User: A leucine on one strand of my target offers a binder both its side chain and its backbone. The target is tRNA (guanine-N(7)-)-methyltransferase from Heliobacteriaceae, and the design is a 93-residue minibinder.

Target sequence: MSGSLSGVQNDSNKERGSTMRLRRIAGTKEKIVQHTNYLVLDPGHWRGRWDEFFEQRRTGTLAVRRPLYLELGIGRGTFITTMATRSTDVNWLGAELREEVLLEAIEKANAGEMPNLAFLWIDIERIAELFAPGEVDRIYLHFSDPWPKKRQAKRRLTHPRFLERYKQFLRPGGEIYLKSDNRDLFDFSLTSLADHGFSLTEVSYDWHGERKTSDEAEVMTEYERRFVGMNMPIHRCVAVNLSPAAEPR

Starting binder: MSRAVRRARRRLLRRALRRARRRGATMVSIRRRYHEVKTKNKRIRIFIFKLDFRTRDGRTLRVIAQIIEVTPRGRPARVRARLGAFLDPRPRR

Structure prediction before any mutation:
């Protein structure tokens, strides 16, 4: 533990086969709270009012409606911070429960000024509590946990119970963008989406091998870049919400 | 393409055109997509038609017609059809 907060470098210590698992070090929660510029402290307050939240950070007073895009499970934040910089007319929310990963994403965001970016420290099980019907225009699911055992299926973020929750706040005609390195999860996801009110308007089993560079600027994380460098395909789909709007509560 | 899928396509495309006509909208584009998913237990064929129309007031009416043919192993295929129509809001200036 001594290395993480000694006024200098990180590092604290724990046991086990990998020091990374033990690096849930003291002070991570405190560091996350200290980065209030990007972390939303009371996100339920902003339900139905996310456009107000972001416009206050830009202009202070104008209620300009912009698309709201949500990444569920942001990893170390490379994708969402890059996209927030590139798409300044879009509001970006990133949800992440893992403290150390969230802290790294927040610290990455601190390297710039992104008034259109904020983070949610929340369990995705509760994500629908934070949004009014139709408030989100797009969801990104990148490299989510596959939960390969049959008894674990309901933990998959594309399981029907999660899809029903997304439909509570994802606008009719809004989209889910999904990338996965796991073929079984991807096939499960395609079936789940198609059976539960989504249209699979784009499907690829080898996204990087099939896409043209000029067709779409692609942000690749370090993990994704390494995976592609080993000639392993990344699967991708886009699913459009065909369901009618949820009733307001 | 099976007879059931072709019938569903005609039905959905007629519905799409009716919705556009009710808004006085003019077709801008039609795009087709096809995907096939095979698992151990079934084959899923997905036919998608994406139609964009311009309304009189300048908004885009997007219509997505999706036809899914599921053929379980050793069982007859079944067809499901879905249509979604979405009117995009005009951007504010």
């Amino acid at each position: 533990m001594s290395g993480s907060l000694s006024g200098v470098q990180n590092d604290s210590n724990k046991e086990r086969g990998s020091t990374m698992r033990l690096r849930r070090i003291a002070g991570t929660k405190e560091k996350i709270v200290q980065h209030t510029n990007y972390l939303v402290l009371d996100p339920g307050h902003w339900r139905g009012r996310w456009d107000e939240f972001f416009e206050q950070r830009r202009t202070g007073t104008l209620a300009v409606r912009r698309p709201l895009y949500l990444e569920l499970g942001i990893g170390r934040g490379t994708f969402i911070t890059t996209m927030a910089t590139r798409s300044t007319d879009v509001n970006w929310l990133g949800a992440e429960l893992r403290e150390e990963v969230l802290l790294e994403a927040i610290e990455k965001a601190n390297a710039g000024e992104m008034p259109n970016l904020a983070f949610l420290w929340i369990d995705i099980e509760r994500i629908a509590e934070l949004f009014a019907p139709g408030e989100v225009d797009r969801i990104y699911l990148h490299f989510s946990d596959p939960w390969p055992k049959k008894r674990q299926a309901k933990r998959r973020l594309t399981h029907p119970r999660f899809l029903e929750r997304y439909k509570q706040f994802l606008r009719p005609g809004g989209e889910i963008y999904l990338k996965s390195d796991n073929r079984d999860l991807f096939d499960f996801s395609l079936t789940s989406l198609a059976d539960h009110g989504f249209s699979l308007t784009e499907v690829s089993y080898d996204w990087h091998g099939e896409r043209k560079t000029s067709d779409e600027a692609e942000v690749m994380t370090e993990y994704e870049r390494r995976f592609v460098g080993m000639n392993m395909p990344i699967h991708r789909c886009v699913a459009v919400n065909l369901s009618p709007a949820a009733e307001p509560r | 393409m099976s007879r059931a899928v072709r019938r569903a396509r005609r039905r959905l495309l007629r519905r799409a055109l009716r919705r556009a006509r009710r808004r006085g909208a003019t077709m801008v584009s039609i795009r087709r997509r096809y995907h096939e998913v095979k698992t151990k237990n079934k084959r899923i064929r997905i036919f998608i038609f994406k139609l964009d129309f311009r309304t009189r007031d300048g908004r885009t009416l997007r219509v997505i017609a999706q036809i899914i043919e599921v053929t379980p192993r050793g069982r007859p295929a079944r067809v499901r059809a879905r249509l979604g129509a979405f009117l995009d809001p005009r951007p504010r200036r």

How do they meet?

Advisor: The structures and effects on binding described here are all computed, and none is measured. That leucine is target L200, whose backbone hydrogen-bonds to binder H35 and Q66 while binder I46 and I48 rest against it. Binder V37, I44 and I68 meet a target helix at L190, T191 and A194, and binder R80 forms a salt bridge with target D195. Binder I64 and F86 gather around target L242.

User: Each round starts from the running best, for now this design. What do I68T and G84I do?

Advisor: The pair is far inferior by the score. Binder I68 originally leans on target A194, and binder G84 grazes target L242. The variant has no reliably predicted placement. A more polar residue at 68 or added bulk at 84 could be responsible, but this round cannot separate them.

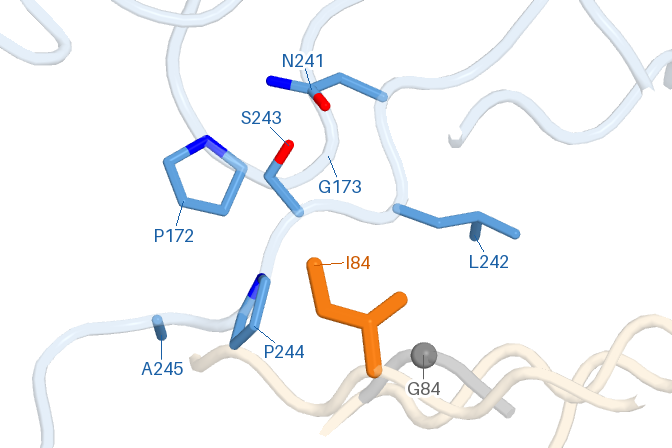
G84I is shown near target P172, G173 and L242, with the old residue gray, the new side chain orange and target residues blue. In every panel, a dashed line is a polar contact in that particular model; the text goes by what most predictions agree on, which may be fewer bonds.

User: What about I68F with R92H?

Advisor: By the score, this is far inferior to the running best. Binder I68 starts against target A194, while R92, in a binder loop, only brushes target A63. The new binding arrangement is uncertain. An aromatic ring may fit poorly against the helix, though neither mutation is tested alone.

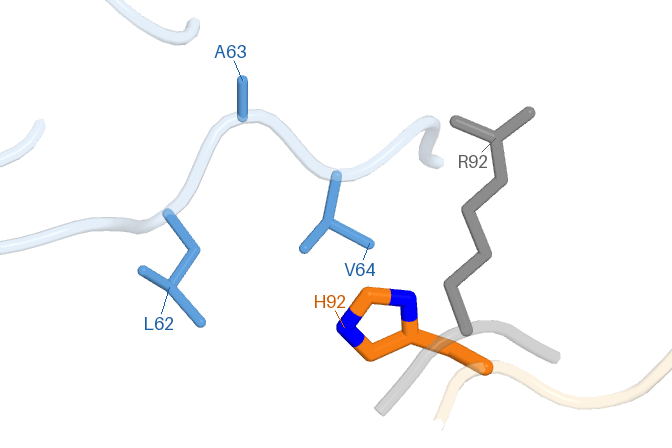
R92H appears with target L62, A63 and V64.

User: And I48T with I68V?

Advisor: That combination is inferior by the score. Binder T48 keeps contact with target T201 and trades packing against target L200 for a hydrogen bond to its backbone, while the shorter V68 hardly reaches target A194. Binder H35 and Q66 lose their bonds to the L200 backbone, so the new bond probably fails to repay what is lost around it.

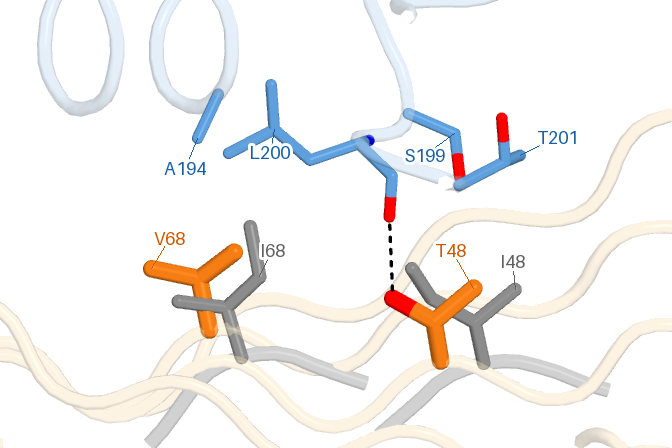
I48T and I68V are drawn with target A194, S199, L200 and T201.

User: How does G84W fare alone?

Advisor: It comes out far inferior by the score. Glycine, on the binder's fourth strand, just reaches target L242, and with tryptophan there the binder cannot be placed with confidence. Glycine has no side chain, so a plausible reading is that this spot lacks room for a large one.

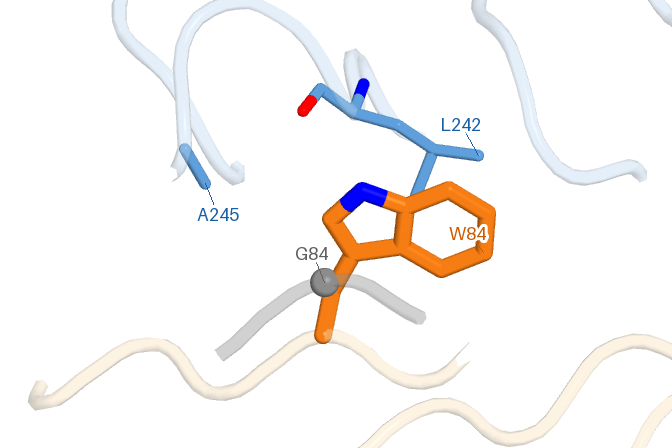
G84W is shown beside target L242 and A245.

User: What happens with R92M?

Advisor: The score is about level, and the running best stays. This binder loop residue swaps a faint contact with target A63 for a faint one with target V64, suggesting that its charge contributes little.

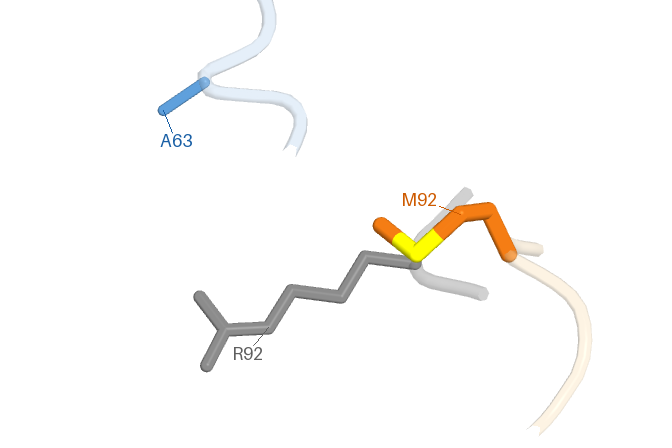
R92M is drawn with target A63.

User: And P89L, in the same loop?

Advisor: The mutation leaves the design far inferior by the score. Binder P89 has no persistent contact with the target, yet the leucine variant lacks a dependable docking position. The contacts do not explain this. Proline restricts the backbone, so it may help shape the binder's tail.

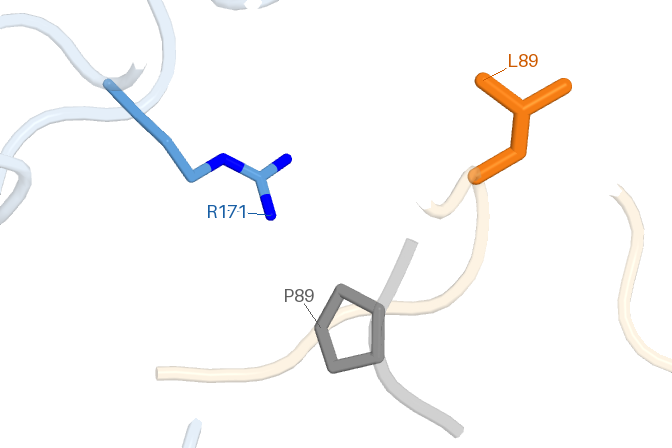
P89L is shown near target R171, with the variant laid onto the earlier design's pose.

User: What does I64V do?

Advisor: Valine is inferior by the score. I64, on the binder's third strand, touches target V240 and L242, whereas V64 retains only L242. Being one carbon smaller, it probably covers less of this hydrophobic patch.

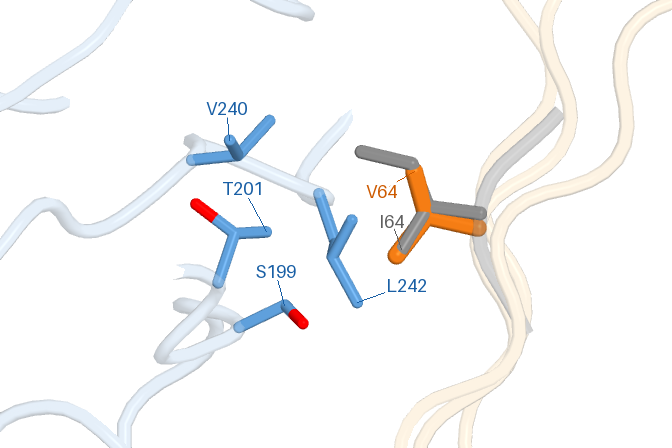
I64V appears among target S199, T201, V240 and L242.

User: How about K50R?

Advisor: It is roughly tied by the score and is not carried forward. Binder K50 lies against target T201, while arginine finds no lasting contact. That particular contact seems dispensable, at least when the positive charge remains.

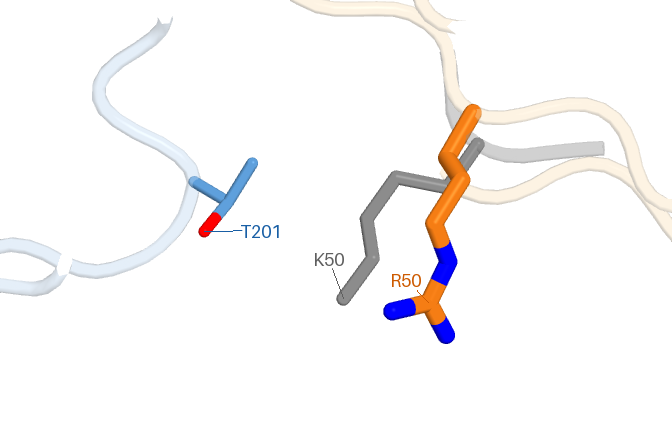
K50R is shown with target T201.

User: What comes of H35I and V37N, on the binder's first strand?

Advisor: Together they are far inferior by the score. Binder I35 still touches target L200 and V203, but loses histidine's contact with target E202 and its hydrogen bond to the L200 backbone. Binder N37 gives up valine's packing against target L190 and only skims target D187 and T191. Either the missing bond or a polar group beside a leucine could account for the drop.

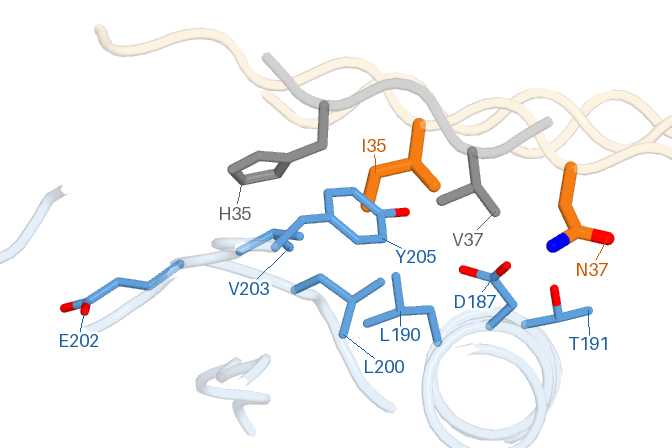
H35I and V37N are drawn with target D187, L190, T191, L200, E202 and V203.

User: And R33E with R92A?

Advisor: By the score, the variant is far inferior. Binder R33 only grazes target T201, whereas E33 rests against it and hydrogen-bonds to it, as does binder K50. Binder A92 loses the slight contact with target A63, and binder H35 loses its bond to the target L200 backbone. That bond also disappears in earlier inferior variants, so it may matter more than these new ones.

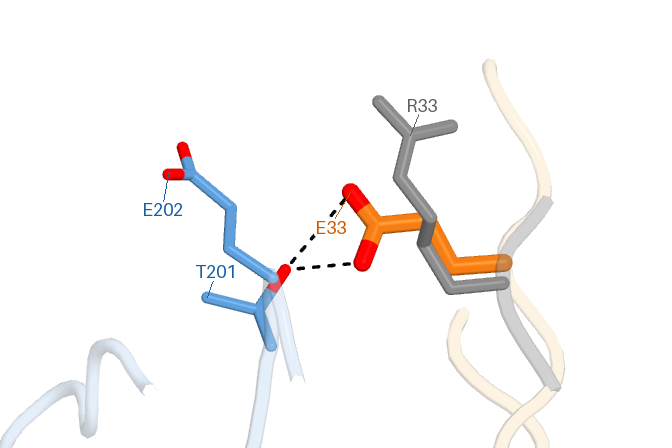
R33E appears beside target T201 and E202.

User: What about K42S with P89Y?

Advisor: This design is inferior by the score. Binder S42 drops lysine's light touch on target T191. Binder Y89 gains contact with target R171, which proline lacks, but binder R90 now sits near target R65. Repulsion between those positive charges may contribute, as may the loss of proline's rigidity.

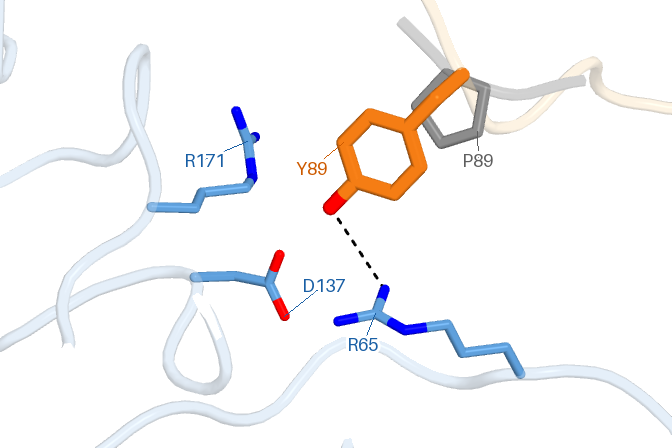
P89Y is shown with target R65, D137 and R171.

User: How do R33N and R80L compare with the running best?

Advisor: They are inferior to it by the score. Binder position 33 stays in marginal contact with target T201, while L80 loses arginine's salt bridge to target D195 and holds no steady contact. Binder R82 gains a hydrogen bond to the backbone of target A194. The lost charge pair is a likely cost, though it is not isolated.

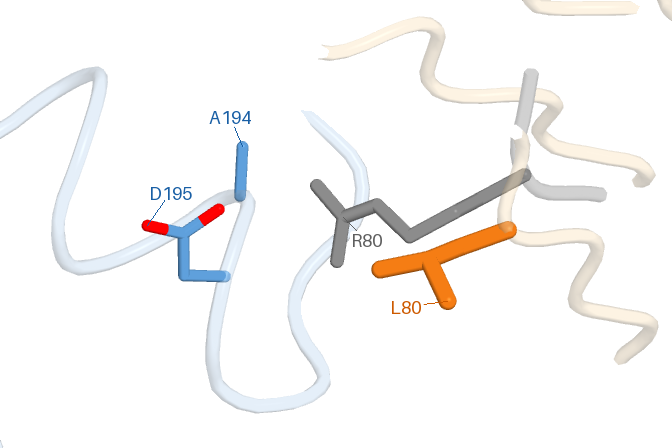
R80L is drawn near target A194 and D195.

User: What do K50Q and F86R give?

Advisor: The result is far inferior by the score. Beforehand, binder K50 touches target T201, and binder F86 lies across target P172, G173 and L242. Afterward, no trustworthy arrangement emerges. Replacing a ring with a charged side chain on that largely nonpolar surface is a plausible cause, but K50Q may share the responsibility.

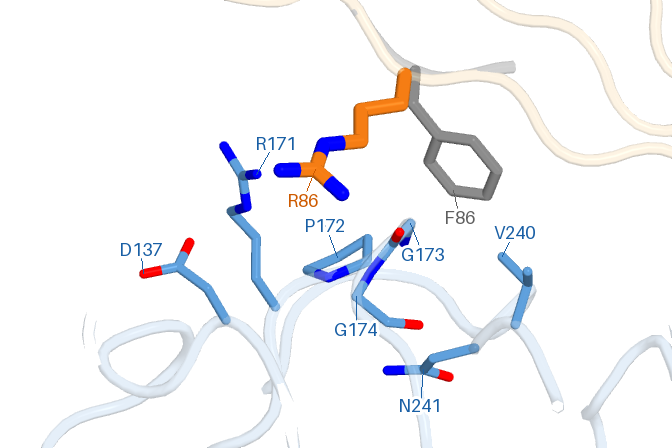
F86R appears near target R171, P172, G173 and V240, with the variant laid onto the earlier design's pose.

User: What about R82F?

Advisor: It is far superior by the score and becomes the running best. R82, on the binder's fourth strand, only brushes target L242, whereas F82 settles against target D195 and G197. Glycine leaves its backbone accessible, which may suit a flat ring. Elsewhere, binder R33 and Q66 gain hydrogen bonds to the backbones of target T201 and A194, respectively, and binder I46 reaches A194, although binder H35 loses contact with target E202. The ring seems to help the whole sheet seat itself.

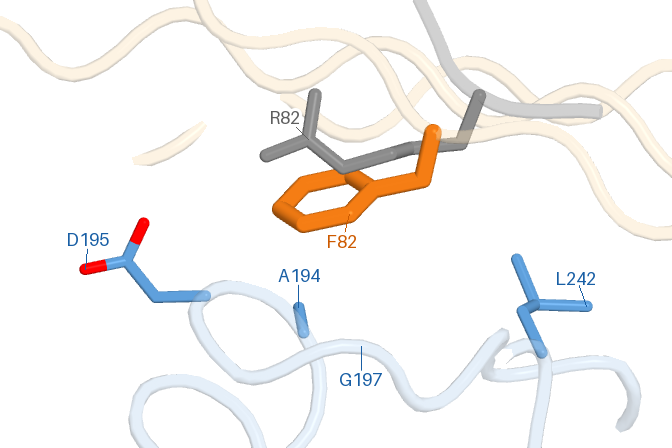
R82F is shown with target A194, D195, G197 and L242.

User: With F82 carried forward, what do V37G and G84A do?

Advisor: They make the design far inferior by the score. In the running best, binder V37 contacts target D187 and L190, and binder G84 skims target L242. The variant's placement is uncertain. Glycine at 37 removes a side chain and may loosen the strand, while even alanine may crowd position 84, but the effects cannot be separated.

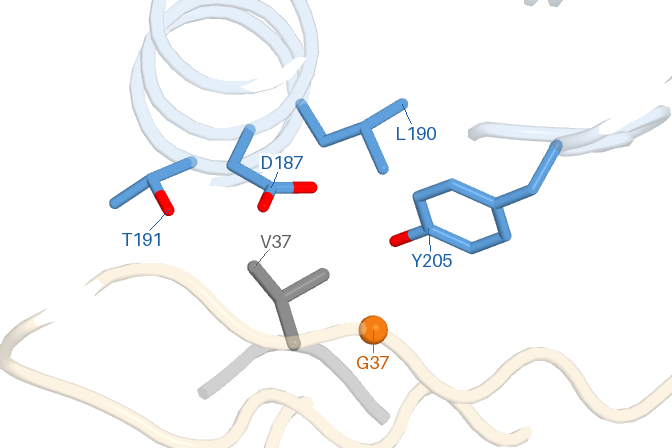
V37G is drawn with target D187, L190, T191 and Y205.

User: And T39M with I44V?

Advisor: By the score, this pair is superior, and both mutations join the running best. Binder T39 has no stable target contact, but the longer, flexible methionine reaches target D187. Binder V44 preserves isoleucine's contact with target T191. Binder R78 also gains a salt bridge to target D195, and binder F82 now touches target H196. Broader coverage of the helix may explain the gain, though neither mutation can take the credit alone.

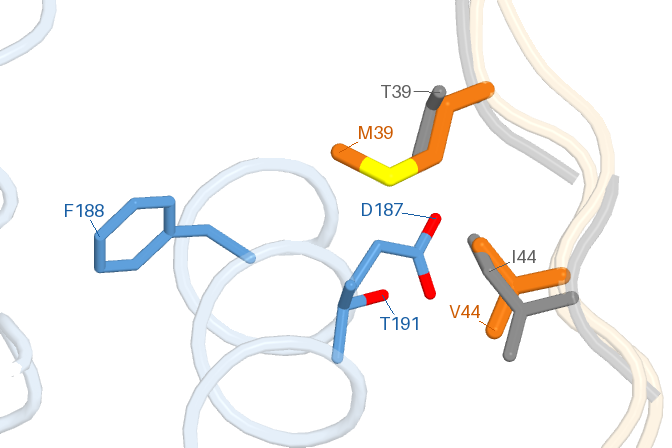
T39M and I44V appear with target D187, F188 and T191.

User: Which design is best overall?

Advisor: The one carrying T39M, I44V and R82F. It is far superior to the start by the score, and its interface is predicted with confidence.

Final binder: MSRAVRRARRRLLRRALRRARRRGATMVSIRRRYHEVKMKNKRVRIFIFKLDFRTRDGRTLRVIAQIIEVTPRGRPARVRAFLGAFLDPRPRR

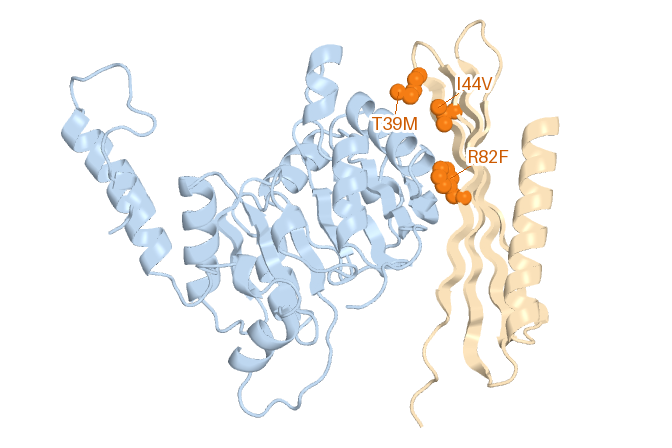
The whole final complex shows the target in pale blue, the binder in pale orange and the side chains that differ from the start as orange spheres.

User: What does this target want from a binder?

Advisor: The predictions favor hydrogen bonds to the target's backbone, surrounded by close packing. At the center, binder H35 bonds to target L200, Q66 to target A194, F198 and L200, and R33 to target T201. Around these polar side chains they favor branched hydrophobic ones: binder V37 at target L190, I48 at target L200, I46 and I68 at target A194, and I64 spanning target V240 and L242.

Aromatic rings are favored against the target's glycine-containing loops, with binder F82 at target G197 and binder F86 at target P172 and G173. Along the helix, the preferred design pairs binder R78 and R80 with target D195, and sets binder M39 and V44 against target D187 and T191.

Single mutations give the clearest guidance: the predictions favor phenylalanine at binder position 82, and argue against shortening I64, putting a bulky residue at G84 or exchanging P89 for leucine. Paired mutations add more tentative warnings against altering binder V37, I68 or F86, removing R80's charge, or gaining hydrogen bonds elsewhere at the expense of H35's bond to target L200.